Student: The target is sarcosine oxidase subunit gamma, with this sequence: MSEPVSALGGAKTEALVTVEEMAPRGMIVLRGKLDDTAITGALEKVSGLAMPGQRGITVDGARRLAWMSPDEAMLILPRGDVSGAQADLTAALAGAHALVADLSDARASFRLSGEDAALREVLARLSPVDMHQTAFGPGMVRRTRLAQVAGAFWMPEVGVAELVTFRSVAQYAFDLLSVAARSPRVFA

The starting design is this minibinder: GKYIFEVDFAVNGEKQPPEIVSIEVPDDVDDAEYIMEIAFKKAEKVLREKYGKNVKIDMMFFAKKV

Predicted structure:
Amino acid sequence: MSEPVSALGGAKTEALVTVEEMAPRGMIVLRGKLDDTAITGALEKVSGLAMPGQRGITVDGARRLAWMSPDEAMLILPRGDVSGAQADLTAALAGAHALVADLSDARASFRLSGEDAALREVLARLSPVDMHQTAFGPGMVRRTRLAQVAGAFWMPEVGVAELVTFRSVAQYAFDLLSVAARSPRVFA
Amino acid sequence: GKYIFEVDFAVNGEKQPPEIVSIEVPDDVDDAEYIMEIAFKKAEKVLREKYGKNVKIDMMFFAKKV
Repeated sequence: MSEPVSALGGAKTEALVTVEEMAPRGMIVLRGKLDDTAITGALEKVSGLAMPGQRGITVDGARRLAWMSPDEAMLILPRGDVSGAQADLTAALAGAHALVADLSDARASFRLSGEDAALREVLARLSPVDMHQTAFGPGMVRRTRLAQVAGAFWMPEVGVAELVTFRSVAQYAFDLLSVAARSPRVFA
Repeated sequence: GKYIFEVDFAVNGEKQPPEIVSIEVPDDVDDAEYIMEIAFKKAEKVLREKYGKNVKIDMMFFAKKV
């Protein structure tokens, strides 16, 4: 089996912020009701992370556990841990109304990094999310569209944002992120 | 709330002057995915009314806060 390959080979733009495609990582999506403690308990046990609240994300090291919707959670982890984590979740939820899917090869991930104010200005060009520090920051995830393509982003720490989208539109997403990173400030 | 978008676009592969598109959603709506869906649909409608319904339109959106 060949090594996993990112969609764009680690494409990078350095401007107001740095935009780069991240190396391949594992991604499991669980579909099931997130108010069911059997489901959230299984997610916490397998991930080692606390299940976040609505539109929240827990980050620790290489792992992220995100609340995506009332019936969808996303677990990001090192690629080598995916098959074990998927098996453990599937076993823990046998007989439950839940679907556990490995979407590692269906997604592309991007990192944006720089000074916090500049990063928030770049994100504000891409999405109507309120980028004020009291409205959005670490521990929070937001779903958006990059024009016509779906995406989600969060801040694992101050000065860093990560964004996921479909692998099939990775080049479009990278180009848009790059244009936003290069644009002069036009928003007050 | 009111949201303003700057749309850079091409019609049948030819760049055109940018368009400014605005939308308004109820004040209690803060779902960015939904807001962007409305903005895209509004922009597509505006551009097709201006350039024709059977043309190829390629666009990039940039938010421009009020």

Tutor: All the structures and binding outcomes we discuss are computed predictions, not measurements.

Student: Would the K65I variant bind the target more weakly than the starting design, or more strongly?

Tutor: Probably neither; they are predicted to be roughly equal. Lys65, on the binder's third strand, only grazes the target's Ala124, Val129, Met131 and Phe187. Isoleucine rests against Phe187, a reasonable hydrophobic pairing that brings no evident gain. The starting design remains the current lead.

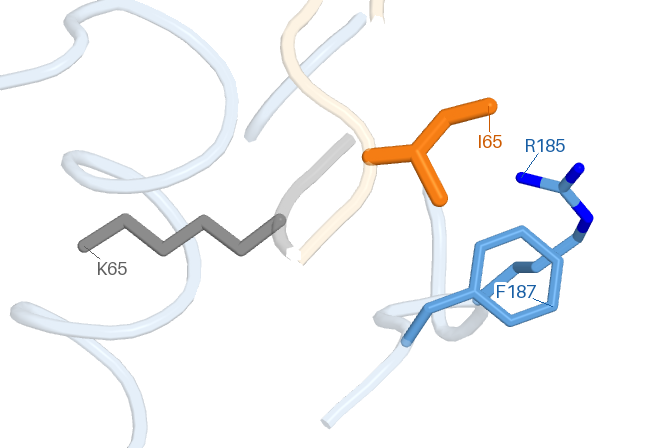
K65I near the target's Arg185 and Phe187, with the old binder overlaid on the new pose, the old side chain gray, the new one orange and target residues blue. Throughout, dashed lines are the polar contacts of just the one model drawn; the text counts only contacts that most of the models share.

Student: Weaker or stronger: the binder with K64E?

Tutor: Far weaker, by prediction. Lys64 lies against the target's Phe187, and with glutamate there is no reliable bound arrangement. Lysine's long, positively tipped chain suits an aromatic ring, so a shorter, negative one may be a poor partner. Lys64 stays.

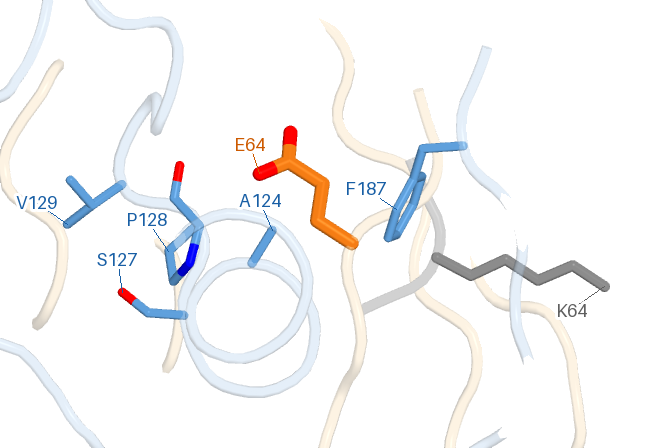
K64E with the target's Ala124, Ser127, Pro128, Val129 and Phe187.

Student: What does M59V mean for binding?

Tutor: Binding is predicted to be unaltered. The backbone of Met59, on the third strand, hydrogen-bonds to the target's Tyr172, which valine only brushes. Meanwhile the binder's Phe61 gains packing against the target's Val179 and Ala180, perhaps offsetting the loss. The replacement is not kept.

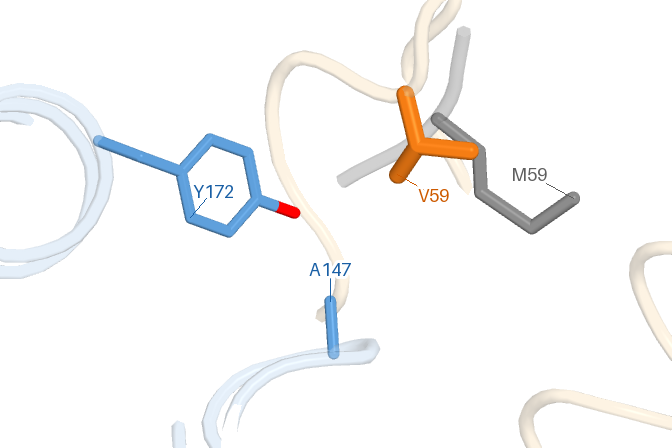
M59V with the target's Ala147 and Tyr172.

Student: Is D30A worth synthesizing if my goal is tighter binding?

Tutor: No, it is predicted to bind far worse. Asp30, in a binder loop, forms a salt bridge with the target's Arg55. Alanine has no charge to offer, and the complex can no longer be modelled with confidence. That suggests the bridge is an anchor, and Asp30 stays.

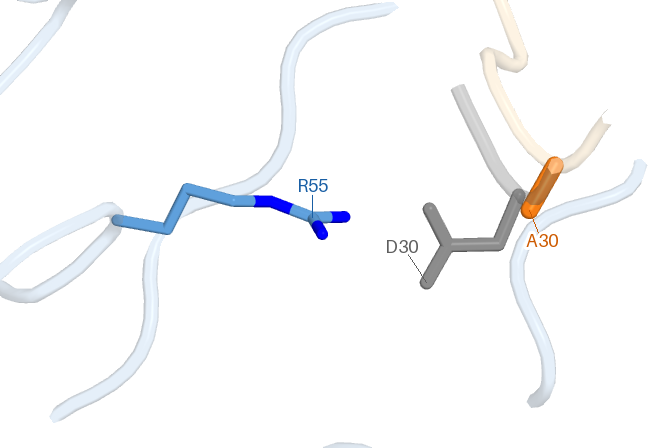
D30A with the target's Arg55.

Student: How does M36V affect complex formation?

Tutor: It is predicted to be strongly disfavoured. Met36, on the binder's helix, packs against the target's Pro128 and Arg145, whereas the valine variant finds no convincing placement. Valine probably lacks the reach to span those residues, and its branched shape suits helices less well. We keep methionine.

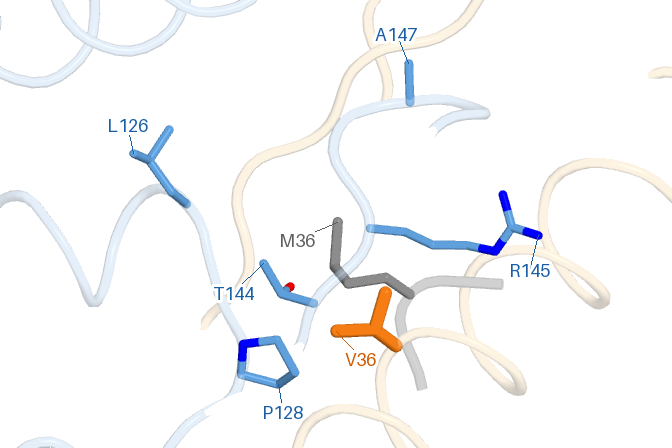
M36V with the target's Leu126, Pro128, Thr144, Arg145 and Ala147.

Student: Can I order A63V without worrying about losing binding?

Tutor: Yes, binding is predicted to improve. Ala63, on the third strand, packs against the target's Arg125, and their backbones share a hydrogen bond. Valine preserves both interactions and also reaches the target's Ser127 and Pro128. The extra packing, along with valine's preference for strands, plausibly explains the gain. This variant becomes the current lead.

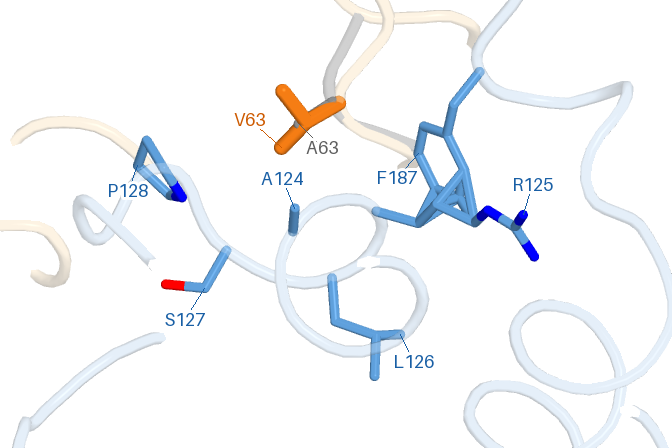
A63V with the target's Ala124, Arg125, Leu126, Ser127, Pro128 and Phe187.

Student: Would adding Y34L make binding weaker or stronger than in the current lead?

Tutor: Weaker, the prediction says. Neither tyrosine nor leucine at this helix position touches the target consistently, so the contacts don't explain the drop. Tyrosine may help support the binder's own fold. It stays.

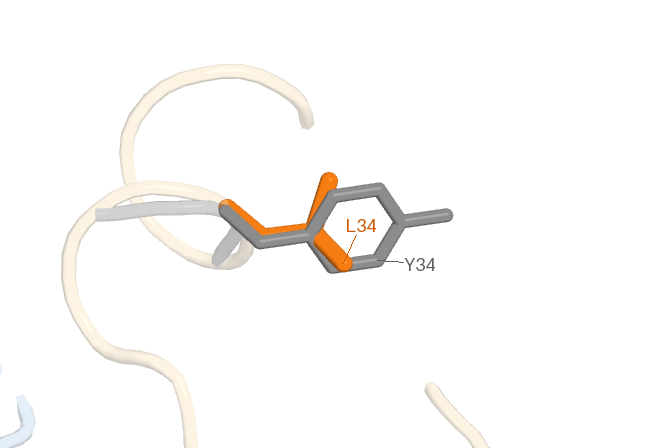
Y34L, with no target residue close enough to be drawn.

Student: Weaker or stronger with A10S?

Tutor: Stronger, as modelled. Position 10, on the binder's first strand, has no lasting target contact as either alanine or serine, but the binder shifts on the target. The backbone hydrogen bond to the target's Tyr172 passes from Met59 to Asp58, and Met59 takes over from Met60 in packing against the target's Asp175 and Leu176.

The third strand appears to slide along by a residue, which may seat it better, though the contacts don't show why serine prompts this. The current lead now carries both A63V and A10S.

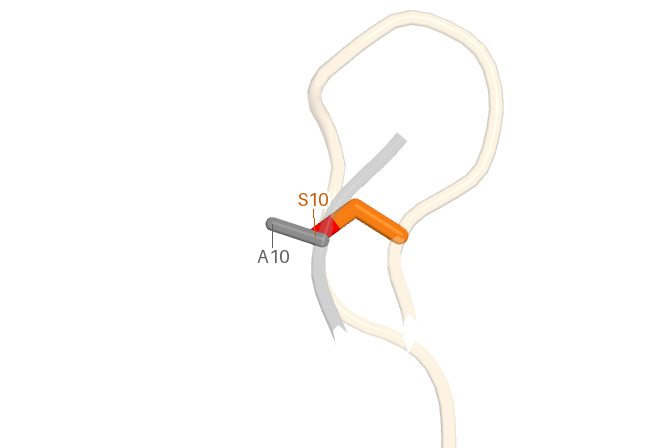
A10S, with no target residue near enough to be shown.

Student: Can you sum up the binding consequence of E37W?

Tutor: Predicted binding is unaltered. Glu37, on the binder's helix, only skims the target's Arg145. Tryptophan packs against it, as aromatic rings often do with arginine, but the added contact apparently contributes little. The replacement is set aside.

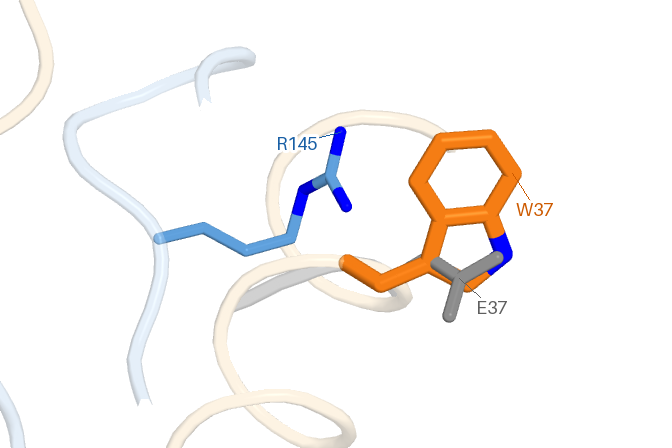
E37W with the target's Arg145.

Student: Is E37S worth making for tighter binding?

Tutor: Probably not; predicted binding looks unchanged. Serine, like glutamate, has only glancing contact with the target's Arg145, so the negative charge here seems dispensable. The binder's Glu33 gains a backbone hydrogen bond with the target's Arg143, without a clear benefit. The current lead stands.

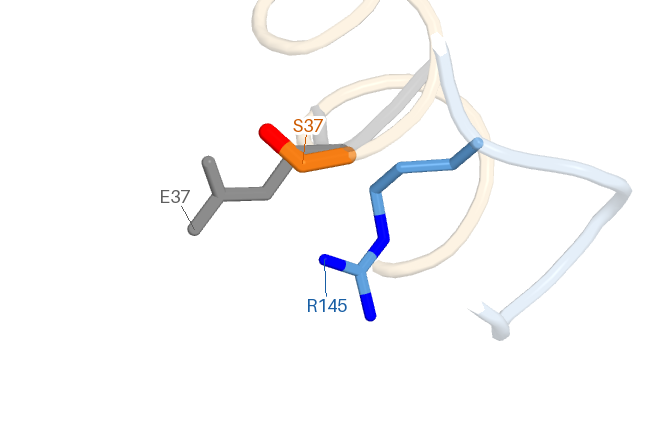
E37S with the target's Arg145.

Student: What is the outlook for complex formation with M59Y?

Tutor: It is predicted to be unaffected. In the current lead, Met59 lies against Asp175, Leu176 and Val179 on a target helix. Tyrosine retains Leu176 and Val179 and trades Asp175 for Tyr172, while the backbone bond between the binder's Glu33 and the target's Arg143 appears again. This largely hydrophobic surface seems to accept either side chain, and methionine stays.

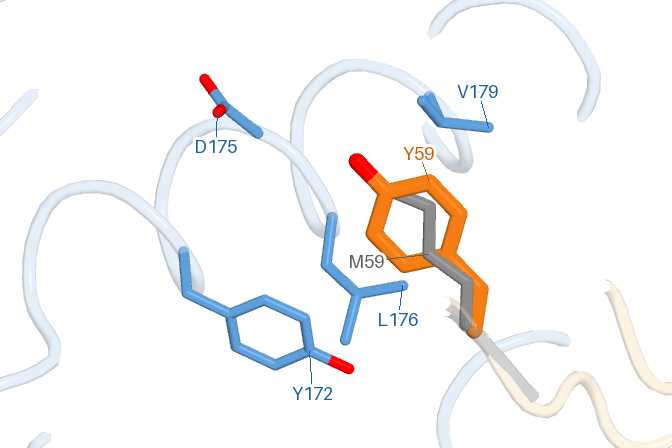
M59Y with the target's Tyr172, Asp175, Leu176 and Val179.

Student: Can I order E37Q without fear of losing binding?

Tutor: Yes, binding is expected to hold steady. Glutamine keeps roughly glutamate's shape without the charge, and it makes the same faint contact with the target's Arg145. With no gain, it is not carried forward.

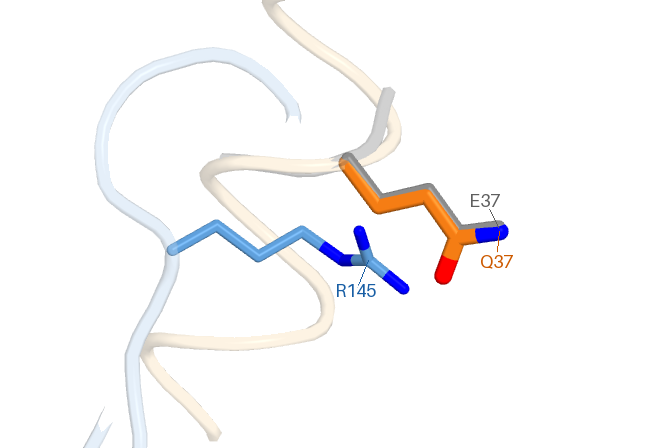
E37Q with the target's Arg145.

Student: Would the E37R variant bind more weakly than the current lead, or more strongly?

Tutor: Probably neither; the predictions are about level. Arginine packs against the target's Arg145, which glutamate hardly reaches, and so brings like charges close together. Packing might offset repulsion, but the simpler reading, given the other replacements here, is that this position matters little. Glu37 remains.

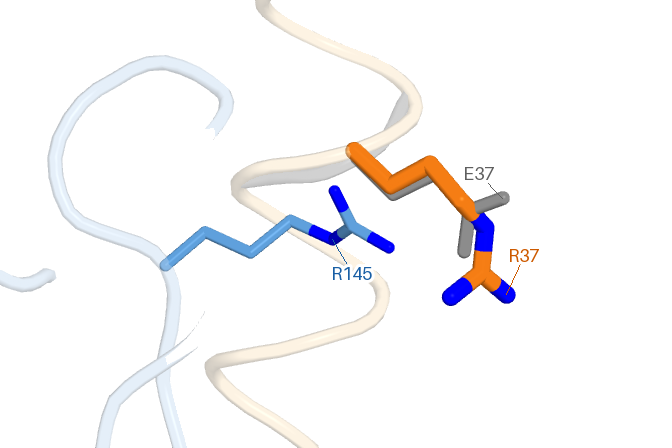
E37R with the target's Arg145.

Student: Weaker or stronger: the binder with A32W?

Tutor: Much weaker, in the prediction. Ala32, on the binder's helix, sits against the target's Pro128, and tryptophan leaves no trustworthy model of the complex. Where a methyl group already meets the target, there is probably no room for a bulky double ring. Alanine stays.

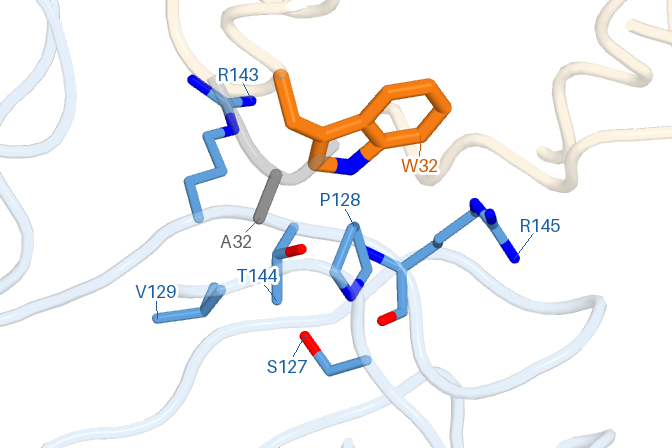
A32W with the target's Ser127, Pro128, Val129, Arg143, Thr144 and Arg145.

Student: In short, what does F61W do to binding?

Tutor: It leaves predicted binding about the same. Phe61, on the third strand, packs against the target's Arg125, Leu176 and Val179, and tryptophan keeps these and adds Leu126. The binder's Met59 also gains Leu126 but loses Asp175 and Val179, while its Glu33 gains a backbone bond with the target's Arg143 and a salt bridge with Arg145. The larger ring seems to redistribute contacts without improving the fit, so we keep phenylalanine.

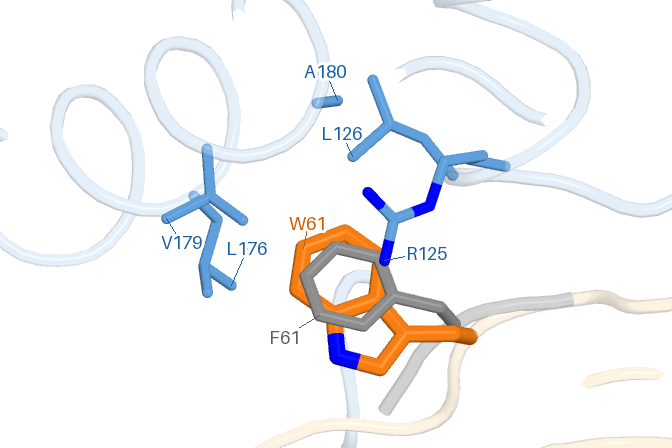
F61W with the target's Arg125, Leu126, Leu176, Val179 and Ala180.

Student: Is D30E worth synthesizing for a tighter binder?

Tutor: No, predicted binding is far worse. Aspartate's salt bridge with the target's Arg55 gives way to a marginal contact, although glutamate has the same charge. Its extra methylene probably misplaces the carboxylate. Together with D30A, this suggests the site needs both the charge and the right length. Asp30 stays.

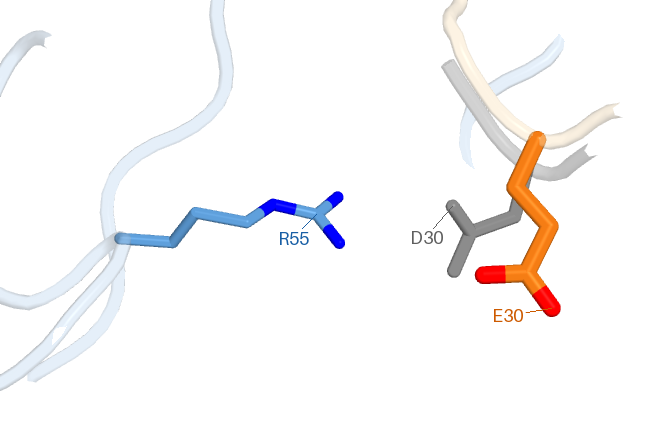
D30E with the target's Arg55.

Student: What do you predict for complex formation with D58K?

Tutor: It is predicted to be disfavoured. Asp58, on the third strand, hydrogen-bonds through its backbone to the target's Tyr172, while lysine makes no consistent target contact. The binder shifts: its Ala32 gains the target's Thr144, but Phe40 loses Ala147, and Met59 loses Asp175 and Leu176. Since the lost bond uses the backbone, the longer, oppositely charged side chain probably acts indirectly, by unseating the strand. The replacement is dropped.

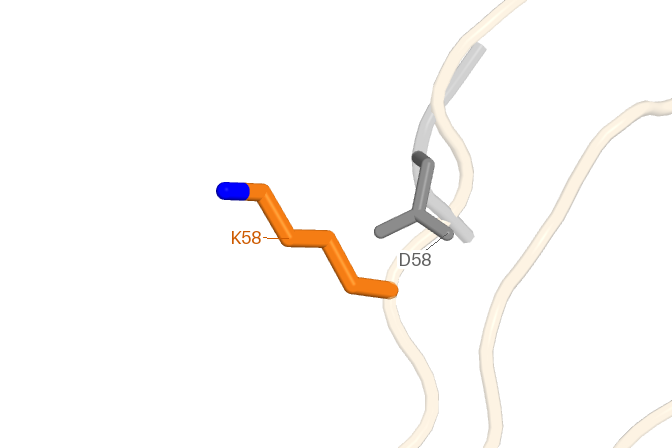
D58K, with the old binder overlaid on the new pose and no target residue close enough to be drawn.

Student: Which design comes out best overall?

Tutor: The one carrying A63V and A10S, which is predicted to bind far better than the start and has a confidently modelled interface. Its sequence is: GKYIFEVDFSVNGEKQPPEIVSIEVPDDVDDAEYIMEIAFKKAEKVLREKYGKNVKIDMMFFVKKV

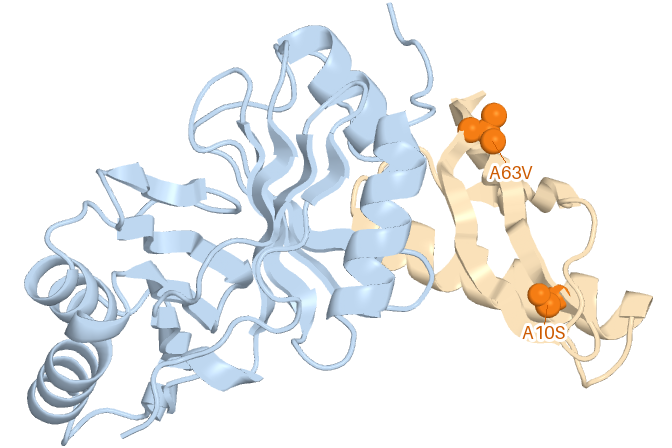
The whole final complex, with the target pale blue, the binder pale orange and the side chains that differ from the start as orange spheres.

Student: What does this target want from a binder?

Tutor: The predictions favor an aspartate at binder position 30 to pair with the target's Arg55, followed by a closely fitting helix. Small Ala32 and long, flexible Met36 meet the target's Pro128, alongside the binder's Tyr3 and Ile35. Met36 also reaches the target's Arg145, acidic Glu33 bridges to Arg143, and aromatic Phe40 covers Ala147 and Gln148.

They also favor a largely hydrophobic third strand held by backbone hydrogen bonds, from Asp58 to the target's Tyr172 and, in the shifted pose, from Phe62 to Arg125. The binder's Met60 rests on the target's Ala147, while Met59 and Phe61 cover Leu176 and Val179, with tyrosine tolerated at 59 and tryptophan at 61. Valine at 63 and serine at 10 are preferred to alanine, although neither is a main contact in the final pose.

Position 37 accepts varied side chains, and 65 tolerates isoleucine, but added contact at either brings no predicted gain. The predictions argue against removing or lengthening the acid at 30, adding a bulky ring at 32, shortening 36 to valine, reversing the charge at 58 or 64, or swapping Tyr34 for leucine, even though it has no steady contact with the target.